Engineer: A histidine in a target loop sits among several heavy-chain residues of our antibody Fv. The target is a rhodanese-like domain-containing protein from Devosia sp.

Target sequence: MTDLMLPLGEFVAHPDRYVLIDVRDESEFSEQHIAGAIHRPLSMLAAETLRIPDDKLPVAVCGKGGGRSAEAAARLRIAGLHGALWLERGTAGWYQARQGI

Starting Fv: VH: DVQLQESGPSLVKPSQTLSLTCSVTGDSPRRAHWSWIRKFPGNRLEYMGYVEIFGETFYNPSLKSRISITRDTSKNQYYLDLNSVTTEDTATYYCANPDNGYWGQGTLVTVSA VL: DIVLTQSPATLSVTPGNSVSLSCRASQSIFDLLHWYQQKSHESPRLLIKAASILESGIPSRFSGSGSGTDFTLSINSVETEDFGMYFCQQALSVPYTFGGGTKLEIK

Structure prediction before any mutation:
């Protein structure tokens, strides 16, 4: 079951399908983020400033998933950046999964 | 501009599978999630589910395992199968992207013995 | 599921008067609410995105406000073509859910 949520396992298996957009504030992003994520704090999020290839899906990322990232994904879809999702368990989940490998 | 057109049978017997096709034409957004939404007699709307460009799906838990949504990328077509229908599944069925106001004309499906 | 409650169920108005339609969400959805109009035998027509953004081609007599759980659609100086059903839809999470609708009818 997905709630417009990208399962973490799907991202890990097929990272080339997705473009991550980290919507946390600057201090959070600078301290730790998923490599390759575009930084756009939620308060400054504007779909027209994002250049996402039309064969990839935009994926909002926050610390633990849901919350800011679910809101961001919805705003992106409404603004015409179609297909936007949010990452299951966010940045923390990504790093926890890497520790298990 | 984008055009969505639902097609399929207008009458289905109880216990059968309701199968509908959504044809998407025009300048359709490549990344769009195309959803199925139905409107019951009495004007209640129910979101049924979507499929995205990589084949991942969401199904409303209210439909349990009765629903299947699939796609054919080469035809830009999206398919709804609803199994084991009853008269309570009588509704107008739409394919849509409700975040951006894309809706087909809708197709009335009556489930009747 | 996020429940949307619309009120009133029916609103009778004389053309030229103004009305407000209410939608209440069972939990905060921020401003992520859409308003739709649906006339008999037509597809839903998006009026307002994200609580307050007027969709292109929609007359300026329509406006929306609210955030969190309480939302309002306002129609200034109702015209005869405005009669029909109005639905709110939350856009935060799937399953997307809809209000039960408000029927706007001539008095």
């Amino acid at each position: 079951m997905t709630d417009l949520m990208l399962p973490l396992g799907e991202f890990v298996a097929h990272p080339d399908r997705y473009v991550l957009i980290d919507v946390r504030d600057e201090s959070e992003f600078s301290e730790q983020h998923i490599a390759g994520a575009i930084h756009r704090p939620l308060s400054m999020l504007a779909a027209e400033t994002l250049r996402i290839p039309d064969d990839k899906l935009p994926v909002a990322v926050c610390g633990k998933g849901g919350g800011r990232s679910a809101e961001a994904a919805a705003r992106l879809r409404i603004a015409g950046l179609h297909g936007a999702l949010w990452l299951e368990r966010g940045t923390a989940g990504w790093y926890q999964a890497r520790q298990g490998i | 501009d984008v055009q969505l057109q639902e097609s399929g049978p207008s009458l289905v017997k109880p216990s059968q599978t309701l199968s509908l096709t959504c044809s998407v034409t025009g300048d359709s957004p490549r990344r769009a999630h195309w959803s199925w939404i139905r409107k019951f007699p009495g004007n209640r709307l129910e979101y049924m589910g979507y499929v995205e460009i990589f084949g991942e799906t969401f199904y409303n838990p209210s439909l349990k395992s009765r629903i299947s949504i699939t796609r054919d990328t080469s035809k830009n077509q999206y398919y709804l199968d609803l199994n084991s229908v009853t008269t309570e599944d009588t509704a107008t069925y739409y394919c849509a992207n409700p975040d951006n106001g894309y809706w087909g004309q809708g197709t009335l499906v009556t489930v009747s013995a | 599921d996020i429940v949307l409650t619309q009120s009133p169920a029916t609103l009778s108005v004389t053309p030229g008067n103004s009305v407000s339609l209410s939608c209440r969400a069972s939990q905060s959805i921020f401003d992520l609410l859409h308003w739709y109009q649906q006339k008999s035998h037509e597809s839903p027509r998006l009026l307002i995105k994200a609580a307050s953004i007027l969709e292109s081609g929609i007359p300026s007599r329509f406006s929306g406000s609210g955030s969190g759980t309480d939302f309002t659609l306002s129609i200034n100086s109702v015209e005869t073509e405005d009669f029909g059903m109005y639905f709110c839809q939350q856009a935060l999470s799937v399953p997307y859910t809809f209000g039960g609708g408000t029927k706007l009818e001539i008095k």

Analyst: That is H82, just past a helix carrying R77 and I78. Numbering is sequential along each chain, and residues not marked heavy or light are the target's. All structures and binding effects here are computed, not measured.

Engineer: Is heavy I53V + light L32Y bad news for binding?

Analyst: Yes, very bad news, as predicted. Heavy I53 rests against L57, and light L32 against E71 and A74. The variant has no reliable pose, so neither edit can be singled out. We keep the start.

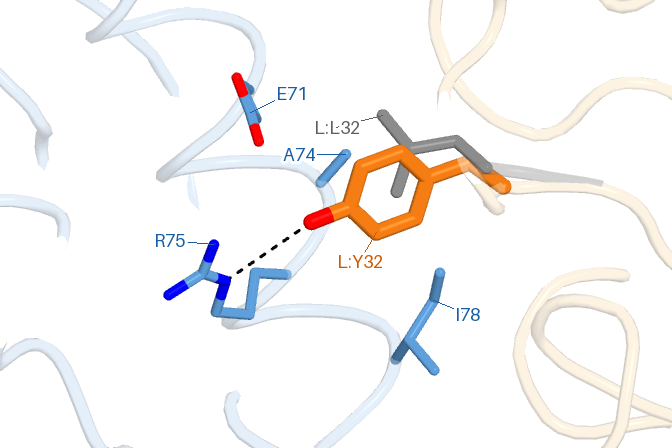
Light L32Y near E71, A74, R75 and I78, with the old side chain gray, the new one orange and target residues blue. Dashes in these pictures mark polar contacts in a single prediction; some don't hold up in repeat predictions, and the text doesn't count them.

Engineer: After heavy R31M + heavy I53N, how well does it bind?

Analyst: Probably far less well. Heavy R31 hydrogen-bonds to the backbone of I52, P53 and H82, which methionine's side chain cannot do, while asparagine puts a polar group beside L57. Either could explain why no convincing pose emerges.

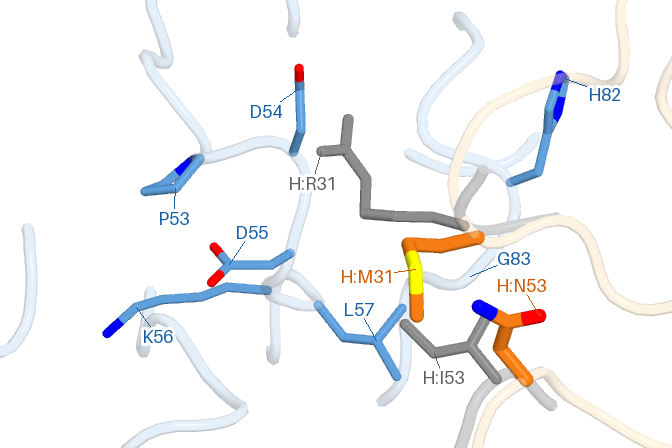
Heavy R31M + heavy I53N near P53, D54, L57 and H82.

Engineer: Quick check on light L32W: gain, loss or wash?

Analyst: A large predicted loss, with no dependable pose. Since tyrosine here was also part of a losing variant, I infer that the spot against E71 and A74 lacks room for a bulky ring.

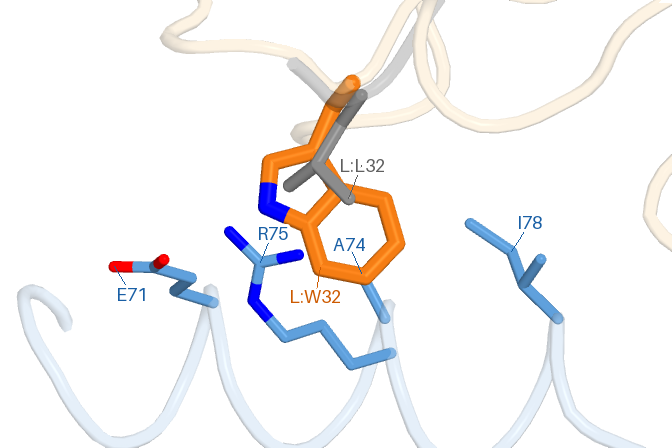
Light L32W, laid onto the earlier design's pose, near E71, A74 and I78.

Engineer: Would heavy F54E + light A91Y help or hurt?

Analyst: Hurt badly, by prediction, and the pose becomes uncertain. Heavy F54 lies against R17, Y18 and L57, while light A91 just grazes A74, R77 and I78. Lost aromatic packing or crowding of the helix could be responsible.

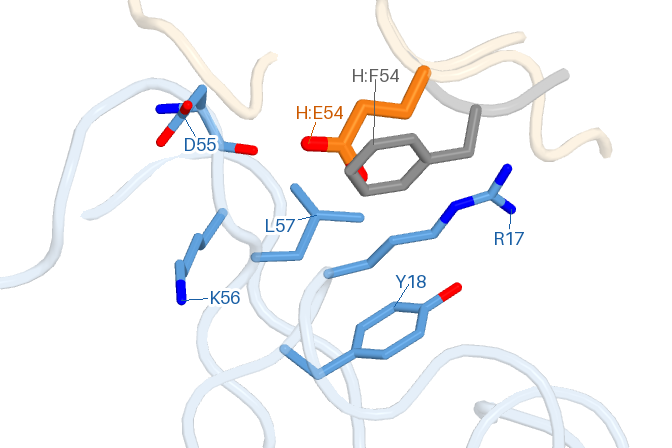
Heavy F54E, laid onto the earlier design's pose, near R17, Y18 and L57.

Engineer: Before I order heavy R31K + heavy F54Y, does it hurt binding?

Analyst: Yes, predicted binding suffers severely, with no trustworthy pose. Both edits look conservative, but lysine lacks arginine's spread of hydrogen-bond donors, and tyrosine adds a hydroxyl to the ring beside Y18 and L57. Their effects cannot be separated.

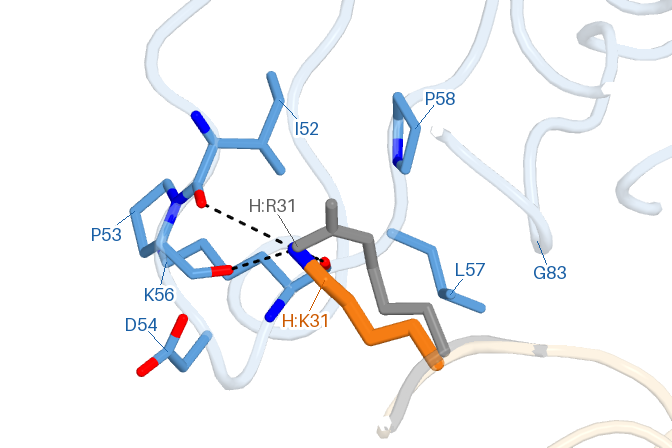
Heavy R31K near I52, P53, D54 and L57.

Engineer: Evaluate the effect of heavy P29L on affinity.

Analyst: Predicted affinity falls sharply. Proline leans on H82, whereas leucine finds no lasting contact. Heavy R31 gains a backbone hydrogen bond with G83, but it slips off D54, and heavy R30 off D54 and D55. Leucine may shift the loop.

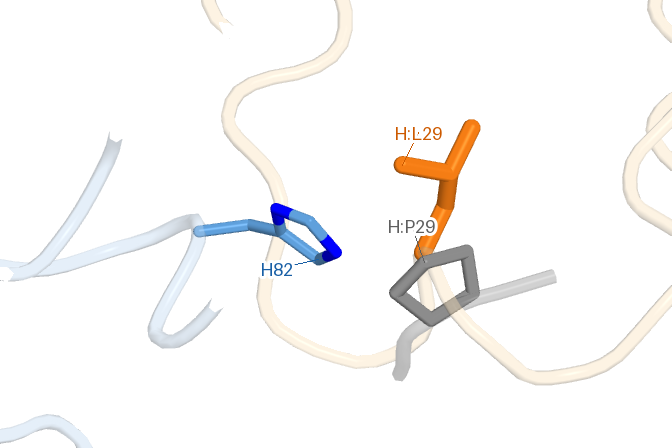
Heavy P29L near H82.

Engineer: Is heavy Y50S + light H34D bad news?

Analyst: Yes, the prediction is far worse, with no settled pose. Heavy Y50 covers L4 and light H34 covers I78. Small polar replacements plausibly suit these hydrophobic partners poorly.

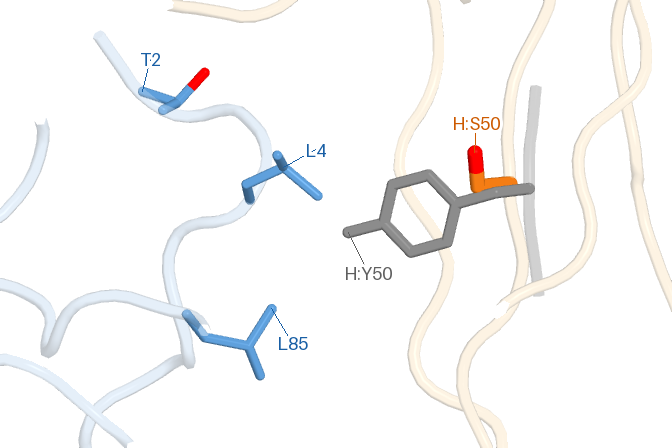
Heavy Y50S near T2, L4 and L85.

Engineer: How well does it bind after heavy H33I + heavy N100Q?

Analyst: Probably better than before. Heavy I33 still touches G83, though histidine's hydrogen bond there and its contact with L85 disappear. The longer heavy Q100 bonds to the backbone of I78 as well as R77, giving up a bond to H82 but still resting against it. Credit cannot be divided, and the pair becomes the incumbent.

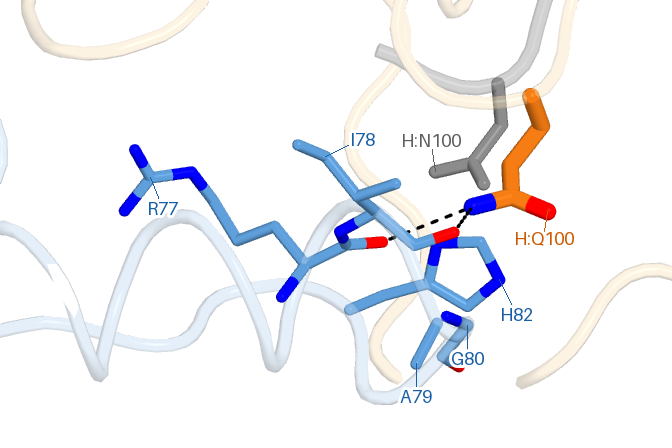
Heavy N100Q near R77, I78 and H82.

Engineer: Heavy F54G + heavy N97D: gain, loss or wash?

Analyst: A steep predicted loss, without a credible pose. Glycine removes the ring against R17, Y18 and L57, and aspartate adds charge where heavy N97 only brushes H82. Either could matter.

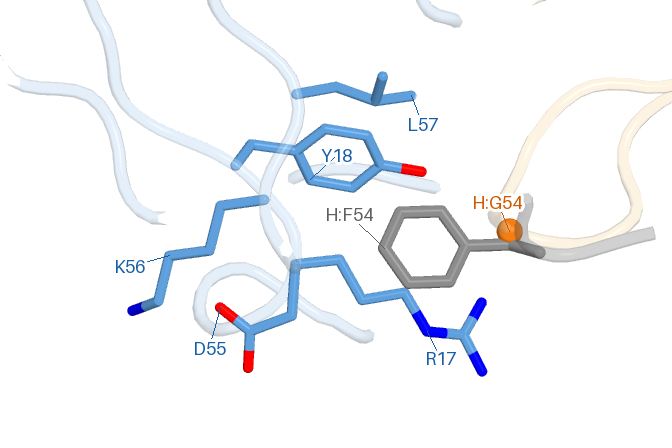
Heavy F54G near R17, Y18 and L57.

Engineer: Would heavy R30H help or hurt?

Analyst: Neither, really, in the prediction. Histidine sits against D54 and D55 as arginine does, suggesting that a full positive charge is dispensable here. The incumbent stays.

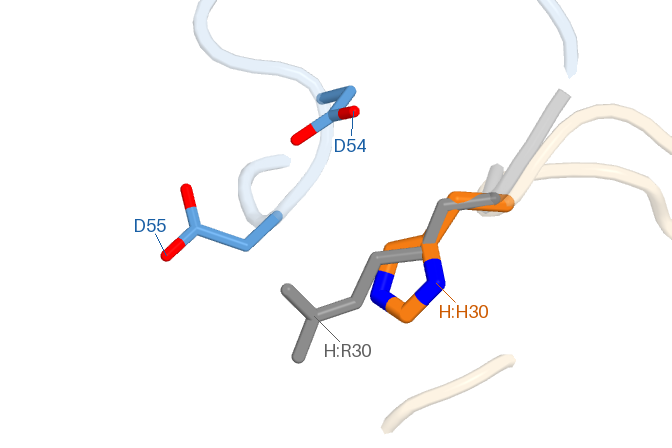
Heavy R30H near D54 and D55.

Engineer: Before heavy E52Q goes on the order sheet, does it hurt?

Analyst: No, it is predicted to help, and it joins the incumbent. Both side chains merely skim L57, but light L32 and light A91 now meet I78, while heavy D99 leaves it. Removing charge beside a hydrophobic residue may help, though the local contacts don't explain the gain.

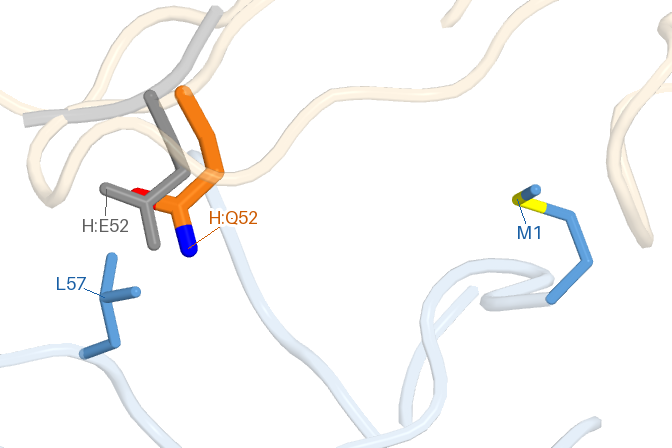
Heavy E52Q near M1 and L57.

Engineer: Evaluate light L92D + light Y96W.

Analyst: Predicted affinity drops greatly. The old residues both hydrogen-bond to R77, light L92 through its backbone. Those bonds vanish: tryptophan only presses against L4 and R77, and aspartate sits loosely by the like-charged D3. A new backbone bond from light A91 to R77 apparently cannot compensate.

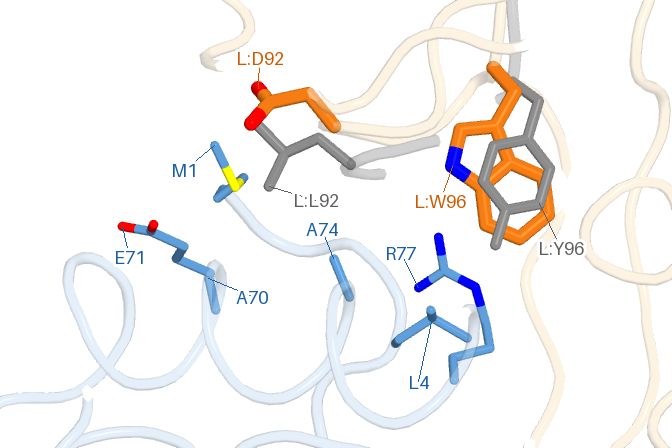
Light L92D + light Y96W near L4, A70 and R77.

Engineer: Is heavy R31W + light F30Y bad news?

Analyst: Yes, a large setback is predicted. Light Y30 keeps phenylalanine's contact with E71. Tryptophan lies against D54, L57, L81 and H82 but loses arginine's bonds to the target backbone. That is the likelier cause, though it isn't isolated.

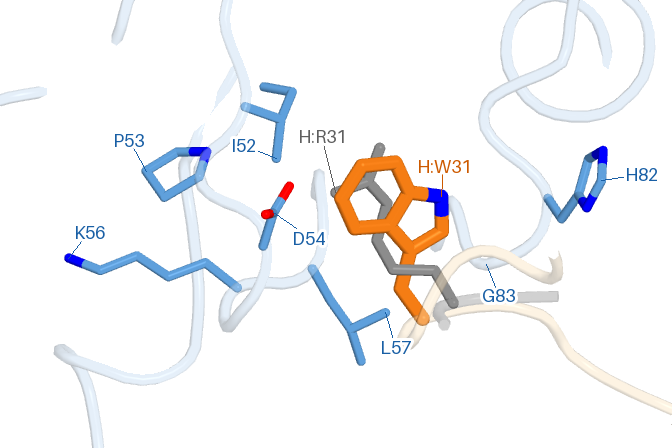
Heavy R31W near I52, P53, D54 and H82.

Engineer: After heavy Y50L + heavy E56F, how well does it bind?

Analyst: Probably better, so this is the new incumbent. Heavy E56 sat near the like-charged E10, whereas phenylalanine nestles among M1, L6, E10, Y18, L57 and L85. Heavy L50 largely lets go of L4, and heavy Q52 gains a bond to the G83 backbone. Trading repulsion for hydrophobic packing is a plausible reason, but the edits come together.

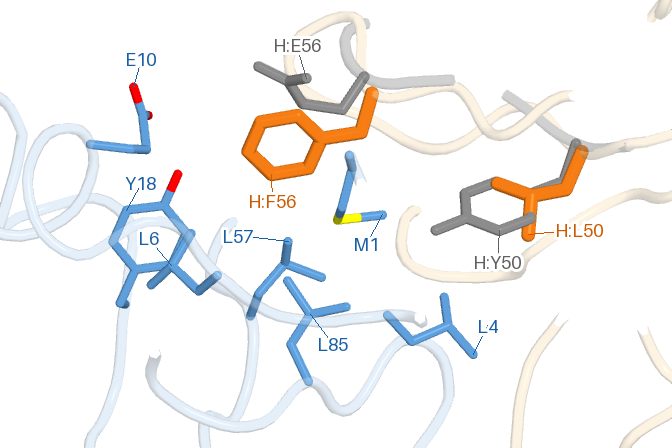
Heavy Y50L + heavy E56F near L4, L6, E10, Y18 and L85.

Engineer: Heavy P29R + heavy Q52N: gain, loss or wash?

Analyst: A predicted wash, so the incumbent stands. Heavy R29 leaves H82 and only grazes D54, and the shorter heavy N52 loses the G83 bond. New contacts, from heavy N97 to H82 and heavy L50 to L4, may offset that. Proline seems replaceable in this setting.

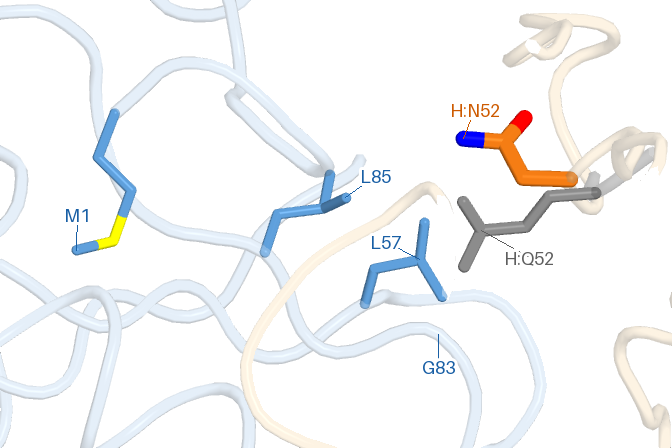
Heavy Q52N near L57, G83 and L85.

Engineer: Would heavy L50F help or hurt?

Analyst: Neither, by prediction. The ring restores packing on L4, but light V94 loses its backbone bond to D3, perhaps cancelling the benefit. Leucine stays.

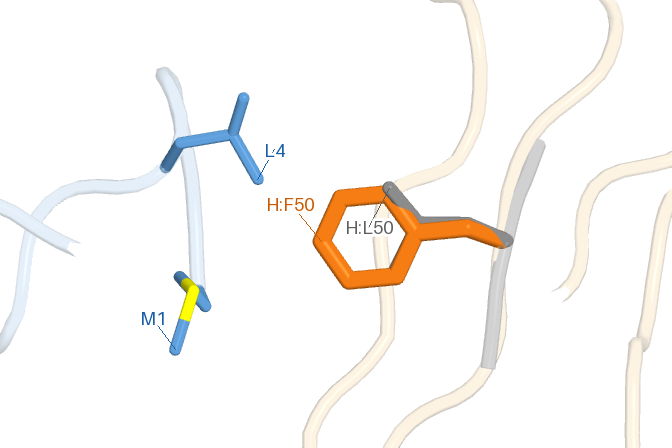
Heavy L50F near M1 and L4.

Engineer: Which design is best overall?

Analyst: The one carrying heavy H33I + Y50L + E52Q + E56F + N100Q, with the light chain unchanged. It is predicted to bind far better than the start, with a confidently modelled interface.

Final Fv: VH: DVQLQESGPSLVKPSQTLSLTCSVTGDSPRRAIWSWIRKFPGNRLEYMGLVQIFGFTFYNPSLKSRISITRDTSKNQYYLDLNSVTTEDTATYYCANPDQGYWGQGTLVTVSA VL: DIVLTQSPATLSVTPGNSVSLSCRASQSIFDLLHWYQQKSHESPRLLIKAASILESGIPSRFSGSGSGTDFTLSINSVETEDFGMYFCQQALSVPYTFGGGTKLEIK

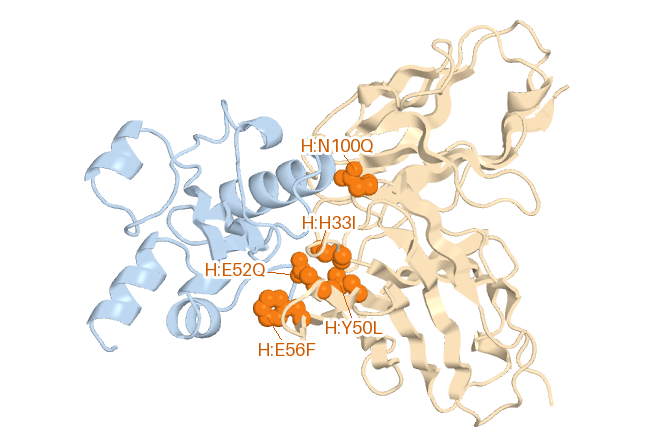
The whole final complex, with the target pale blue, the binder pale orange and side chains that differ from the start as orange spheres.

Engineer: What does this target want from a binder?

Analyst: The predictions favor arginine at heavy 31, bonding to the backbone of I52, P53 and H82, and phenylalanines at heavy 54 and 56, covering the surface around Y18 and L57. They favor a neutral amide at heavy 52, and glutamine at heavy 100, alongside heavy I33, reaching the backbone of R77 and I78. In the best model, heavy D99 and light Y96 hold R77, light D31 pairs with R75, and light L32, H34 and K49 surround I78. Much of this support comes from paired edits or unchanged contacts.

Heavy 30 accepts arginine or histidine, and heavy 50 leucine or phenylalanine. The predictions argue against bulky rings at light 32 and leucine at heavy 29, and more tentatively against acids at heavy 52 and 56 or giving up the hydrogen bonds to R77.